# Antibody edits at the interface with a UPF0033 domain

The target is a UPF0033 domain-containing protein from Gammaproteobacteria: MEELDTRHLLCPMPVIKLQKRMELLTPTDRIRVRATDPGVLHDIPAWCRIHGHQVMNVVELEEEILIDVEYGGADK

The starting antibody Fv, with heavy (HC) and light (LC) chains each numbered sequentially: VH: QVQLVQSGAEVKKPGASVKVSCKAFGYTFTKHIIHWVRQAPGQGLEWVGWIFPGAGLTRYAQKFQGRVTMTRDTSISTAYMELSRLRSDDTAVYYCARLRVIFNGAFDSWGQGTMVTVSS VL: DIQMTQSPSSVSASVGDRVTIACQASQYVRDDLNWYQQRPGKAPQLLIYKASSLQSGVPSRFSGSGSGTDFTLTINSLQPEDFATYYCQQEGRGPTTFGGGTKLEIK

Modelled complex:
Amino acid sequence: MEELDTRHLLCPMPVIKLQKRMELLTPTDRIRVRATDPGVLHDIPAWCRIHGHQVMNVVELEEEILIDVEYGGADK
Amino acid sequence: QVQLVQSGAEVKKPGASVKVSCKAFGYTFTKHIIHWVRQAPGQGLEWVGWIFPGAGLTRYAQKFQGRVTMTRDTSISTAYMELSRLRSDDTAVYYCARLRVIFNGAFDSWGQGTMVTVSS
Amino acid sequence: DIQMTQSPSSVSASVGDRVTIACQASQYVRDDLNWYQQRPGKAPQLLIYKASSLQSGVPSRFSGSGSGTDFTLTINSLQPEDFATYYCQQEGRGPTTFGGGTKLEIK
């Protein structure tokens, strides 16, 4: 699974980096976002919903948050 | 040691609703997704959805969208799954399970299961 | 959704036998395949994750292999406690899906 490191970045930067990286992915590809700003727990699911992507996992570890996202395609 | 303890068996009529609970022990409840998986008698396993208790985030299998609601009470480390407009083919054992986070999406801890019987 | 086909649906074997169970995914799922054991009346328990990695506390007589679409669970030197139903599960694409199960009966 590909990782995207957004630790120590504040919103909206984690979502912006995720959006940029997702442009390189294809349907069913997955990416693990590493983050420290708790705002990602709202922003990434919201962004995924708008763009038809899927949140597959969320976990809060001692020093970071992990969010796994699957490319859901460009369904309109 | 992680432990998930579920509520007891339920018998319901078609059209009713059921709410199953899953109490978590041995880890920080708000930091891990809980999945719900069901198993009809003599059948395989079917994913229903998940909740992330920390933020109340949910995702439901499309088959159950509009009929399932997953909630939680963080003060008692308990997740809930409510299934409405029950049909006889909703008869199943309902499990809660915790995802193995760091390596992949395998379910490394399961509740004991809750039998829900829907009969006319 | 990815369909998972297990074979055989049931097998009868004796203590000490080697048993092989197959699981086939309808599409490529990398090595994101897990195996579970379910004893009668009990919840499933994780045996193998990521196709071949043994879960902590699982006896070494269990092993998994395969990648892509074709996967195998092998039980070497079958023991009485291995009487159960075995399920594969893919996590590689879309919603997680499970195989139909293989019931292992002791002769």

All structures and outcomes here are a model's predictions, plausible but not confirmed by measurement.

## CDR-L3 and CDR-H1

What does LC G to I at position 94 do? The glycine's backbone hydrogen-bonds to target R30 and E70. The mutant scores below the parent, meaning the best design so far, and is dropped. The model cannot place it reliably, perhaps because a branched side chain crowds this close backbone approach.

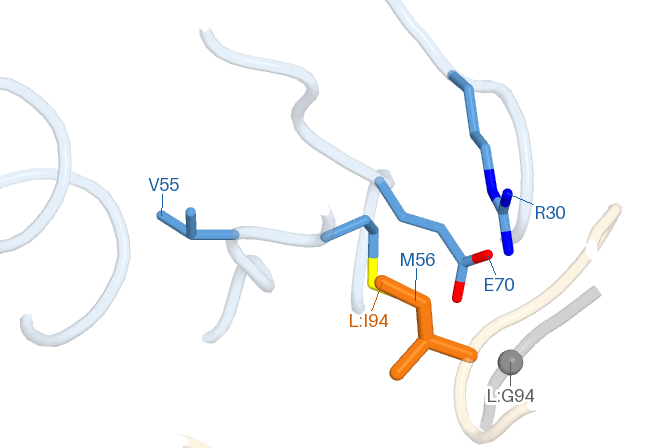
LC G to I at position 94, overlaid on the parent's pose, with the old residue gray, the new one orange, and target R30, V55, M56 and E70 blue. In every panel, a dashed line is a polar contact in that particular model; the text follows the consensus of the predictions, so the two can differ.

How does HC K to N at position 31 fare? The lysine lies against target E60, and their backbones share a hydrogen bond. This mutant is expected to be a weaker binder, so the parent stays. Its placement is uncertain, but asparagine may lack the reach and positive charge that suit a neighbouring glutamate.

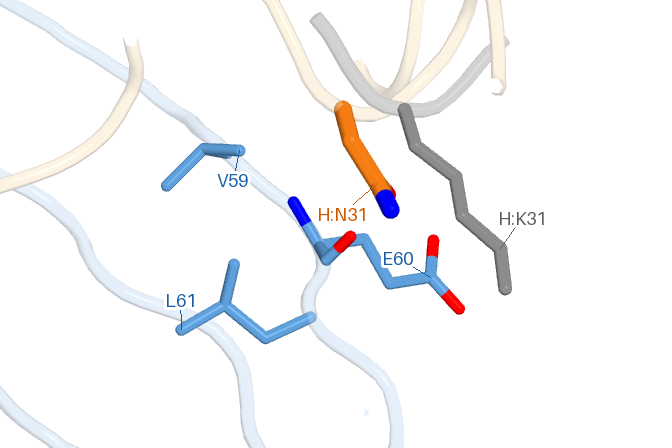
HC K to N at position 31, overlaid on the parent's pose beside target V59, E60 and L61.

What about LC E to N at position 91? The glutamate makes a backbone hydrogen bond to target R30. The edit is predicted to be helpful and is carried forward. Asparagine keeps the same bond, so the contacts do not explain the gain.

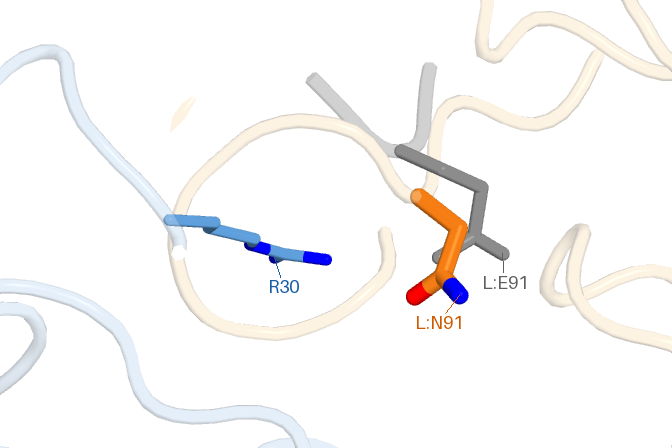
LC E to N at position 91, with target R30.

## CDR-H3 and the surrounding loops

What happens with HC I to L at position 33 plus HC I to Y at position 102? HC I33 rests on target N57 and V58, while HC I102 has no lasting contact. The pair scores below the parent and is set aside. Leucine reaches only target N57, and tyrosine finds no steady partner, so the mutant seems to give up packing without replacing it.

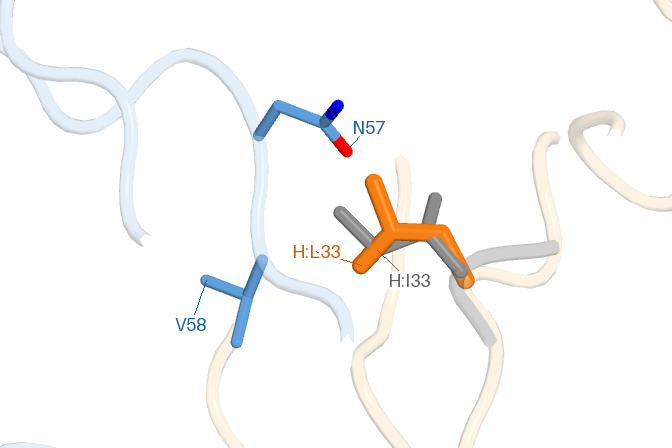
HC I to L at position 33, with target N57 and V58.

And HC I to Y at position 102 alone? The isoleucine has no consistent hold on the target. The edit is predicted to be very harmful and is not kept. No reliable complex emerges. The ring may be hard to accommodate in this parent, and the previous mutant suggests that HC L33 softens the cost.

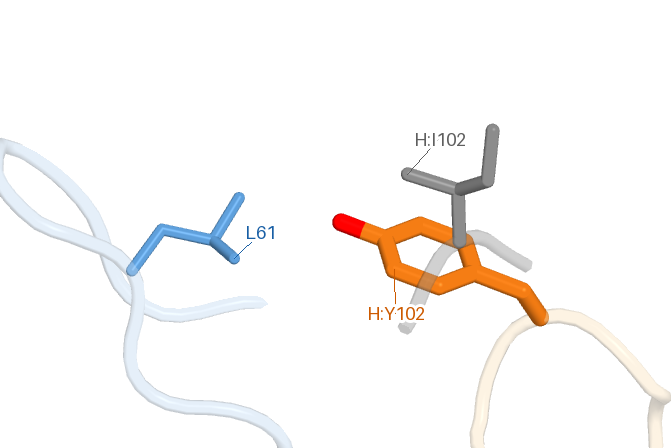
HC I to Y at position 102, with target L61.

What comes of LC R to F at position 30 with LC G to L at position 92? LC R30 sits near the like charge of target R30, and the glycine grazes target R30 and E70. The mutant is expected to be a much weaker binder and is discarded. Its position on the target is unresolved. Added bulk may outweigh any relief of charge repulsion, though neither edit can be singled out.

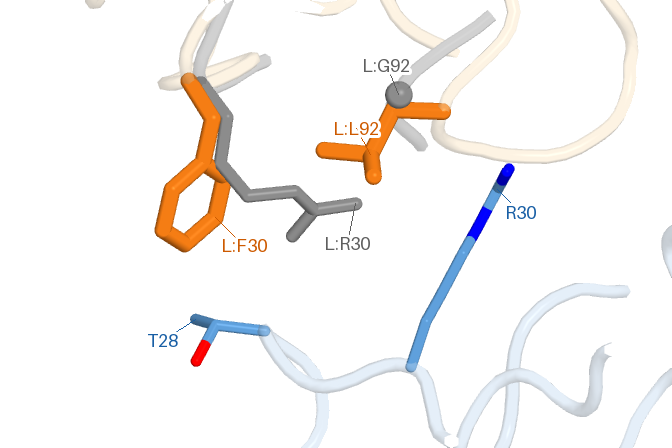
LC R to F at position 30 and G to L at position 92, overlaid on the parent's pose near target T28 and R30.

How does HC F to D at position 103 compare? The phenylalanine only brushes target R32. The mutant scores far below the parent, which stays. Although aspartate could in principle pair with arginine, the model settles on no arrangement. The ring may support the loop's shape in this parent.

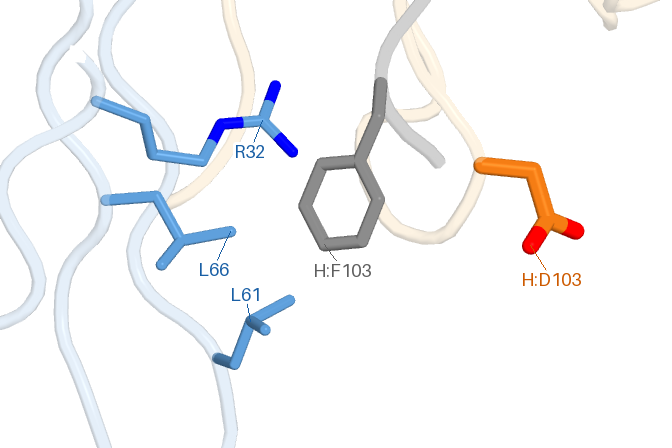
HC F to D at position 103, with target R32, L61 and L66.

## CDR-H2 and the other loops

What if HC I to L at position 33 comes with HC F to L at position 52? The isoleucine contacts target N57 and V58, and the phenylalanine spans target L41, in a helix, and V58, in a strand. Together the edits are predicted to be very harmful, and both are dropped. The new contacts are uncertain. Since both original residues touch target V58, changing them together may loosen that hydrophobic patch.

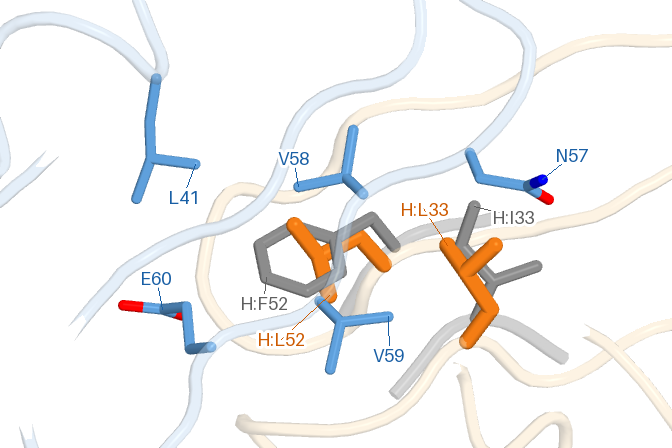
HC I to L at position 33 and F to L at position 52, with target L41, N57, V58, V59 and E60.

What follows from R to K at both HC position 59 and LC position 93? HC R59 hydrogen-bonds to target Q54 and lies against it and M56, while LC R93 leans on target T28. The mutant scores far below the parent and is not kept. It cannot be placed with confidence. Charge is preserved, so arginine's flat tip or its hydrogen bonding probably matters at one or both sites.

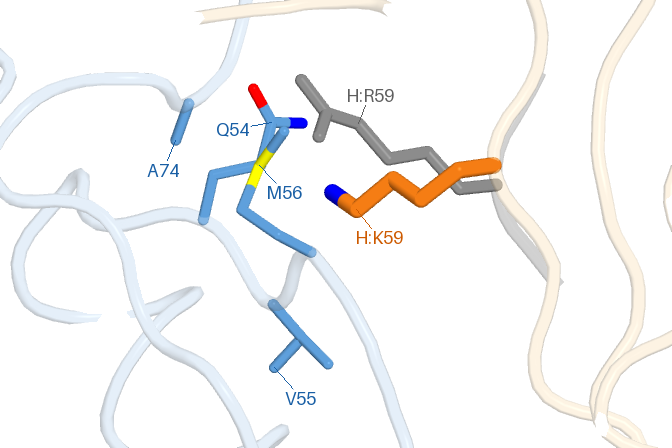
HC R to K at position 59, with target Q54, V55, M56 and A74.

How about HC I to L at position 33 with HC A to I at position 55? HC I33 touches target N57 and V58, while the alanine has no steady partner. This mutant is expected to be a stronger binder and becomes the parent. HC L33 again keeps only target N57, but HC I55 reaches L41 and H42 on the target's helix. That added packing is a plausible cause, although neither edit is tested alone.

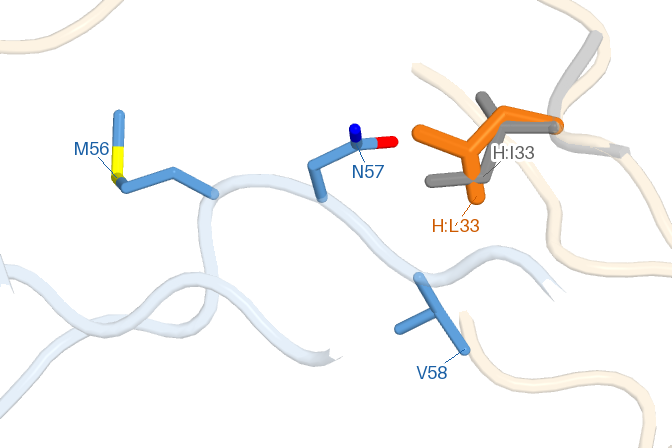
HC I to L at position 33, with target M56, N57 and V58.

What do HC I to Y at position 102 and HC F to D at position 103 do together? Neither old residue touches the target steadily in this parent. The pair scores above the parent, and both edits are kept. Tyrosine makes a backbone hydrogen bond to target R32 and nestles against target L61 and L66, while aspartate skims that arginine. Each edit alone was predicted to be very harmful earlier, so the loop may need both to settle, or may depend on the newly acquired HC L33 and I55.

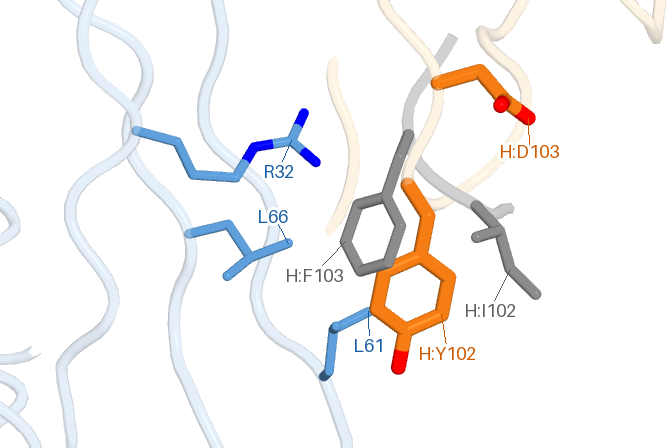
HC I to Y at position 102 and F to D at position 103, with target R32, L61 and L66.

What is the effect of HC W to F at position 50 with LC G to H at position 94? The tryptophan covers target V55, and the glycine's backbone bonds to target R30 and E70. A much weaker binder is expected, so the parent stands. The model finds no dependable fit. Histidine may crowd LC position 94, as suspected for isoleucine, and the smaller HC ring may also lose packing.

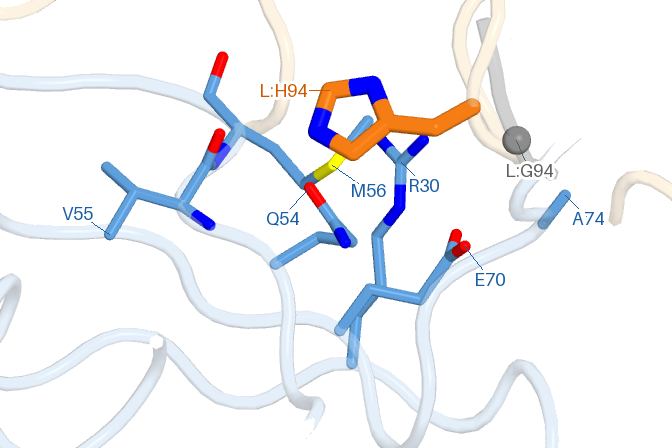
LC G to H at position 94, overlaid on the parent's pose near target R30, Q54, V55, M56, E70 and A74.

Where does HC R to Y at position 59 lead? The arginine lies along target Q54 and M56, hydrogen-bonding to the former. The edit is predicted to be helpful and joins the parent. Tyrosine loses the bond but touches both residues, while HC W50 gains contact with target M56 and HC L57 with target V55. A flat ring may seat the loop better on this strand, consistent with shape mattering more than charge here.

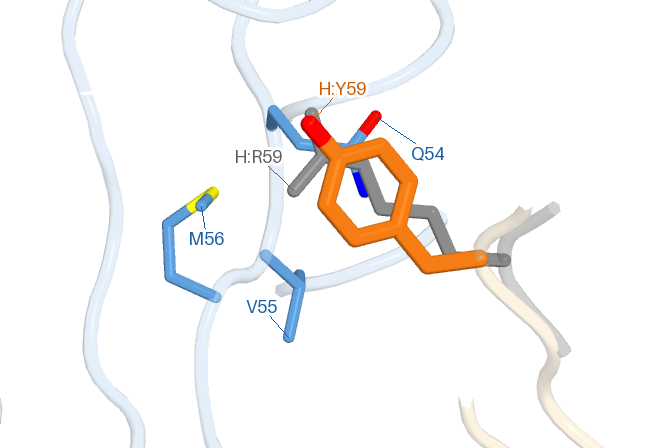
HC R to Y at position 59, with target Q54, V55 and M56.

## Around target R32, M1, L41 and T28

What does HC D to K at position 103 change? The aspartate lightly touches target R32. The mutant scores below the parent, so aspartate stays. Lysine holds no lasting contact, although HC V101 gains one with target V59. Repulsion from target R32 may explain the drop.

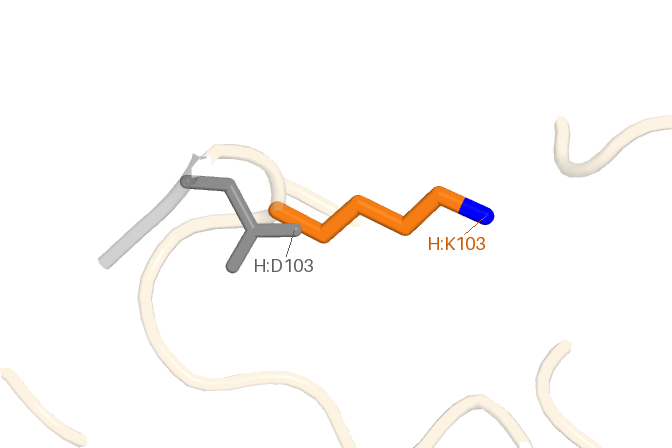
A close-up of HC D to K at position 103.

How does LC R to K at position 30 fare? The arginine now just grazes target M1. The edit is predicted to be harmless, scoring about level with the parent, and is not adopted. Lysine makes the same glancing contact, suggesting that either long, positive side chain serves.

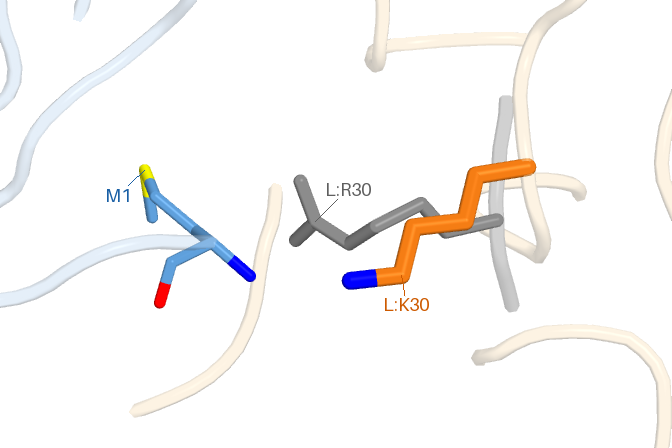
LC R to K at position 30, with target M1.

What about HC I to L at position 55 with LC R to Y at position 93? The isoleucine now only brushes target L41 and H42, and the arginine hydrogen-bonds to target T28. The mutant is expected to be a weaker binder and is set aside. Leucine meets target L41, and tyrosine lies on target T28 and E70 without the hydrogen bond. HC F52 also loses target E60, and HC L57 loses target V55. These losses may outweigh the new packing, with either edit potentially responsible.

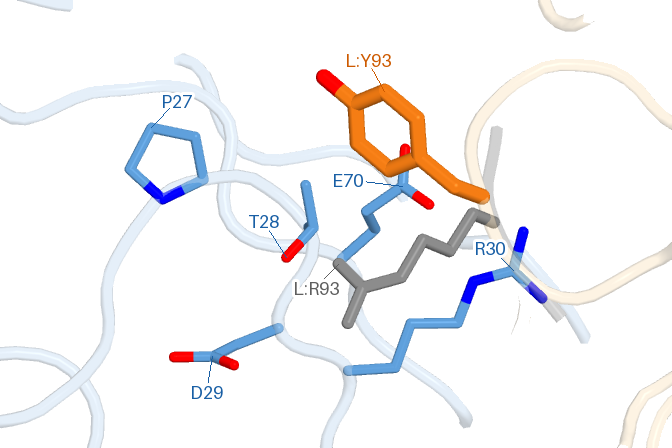
LC R to Y at position 93, with target P27, T28, D29, R30 and E70.

## The whole interface

The best design carries HC L33, I55, Y59, Y102 and D103 plus LC N91, and scores far above the start, with a confidently modelled interface: VH: QVQLVQSGAEVKKPGASVKVSCKAFGYTFTKHLIHWVRQAPGQGLEWVGWIFPGIGLTYYAQKFQGRVTMTRDTSISTAYMELSRLRSDDTAVYYCARLRVYDNGAFDSWGQGTMVTVSS VL: DIQMTQSPSSVSASVGDRVTIACQASQYVRDDLNWYQQRPGKAPQLLIYKASSLQSGVPSRFSGSGSGTDFTLTINSLQPEDFATYYCQQNGRGPTTFGGGTKLEIK

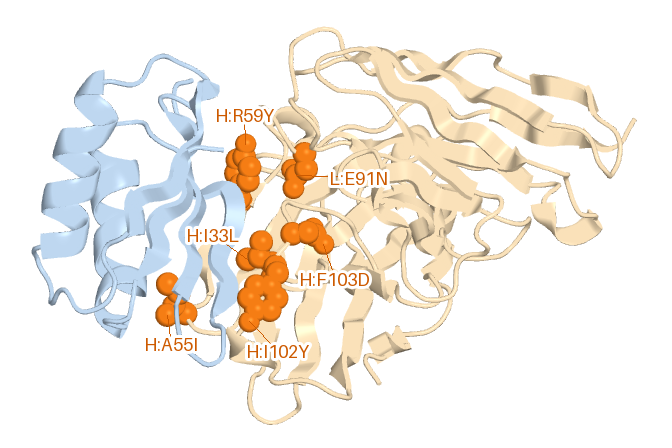
The final complex, with the target pale blue, the binder pale orange, and side chains that differ from the start as orange spheres.

The predictions favor aromatic and aliphatic side chains along the target's Q54 to L61 stretch. HC W50 and Y59 cover target Q54 to M56, HC L33 and H32 meet target N57 and V59, and HC V101 and Y102 rest on target L61. HC F52 and L57 bridge from this stretch to the target's helix, with HC I55 nearby. HC Y102 and D103 are favored as a pair, in a design that already has HC L33 and I55.

At the polar contacts, the predictions favor a long, positive HC K31 against target E60, LC R93 bonded to target T28, and a neutral LC N91 beside target R30. They also favor glycine at LC position 94, whose backbone bonds to target R30 and E70.

They argue against bulk at LC position 94, asparagine at HC position 31 and lysine at HC position 103. Smaller side chains at HC positions 50 and 52, large hydrophobic ones at LC positions 30 and 92, lysine at HC position 59 and replacements for LC R93 also look unfavorable, though that evidence comes only from paired edits.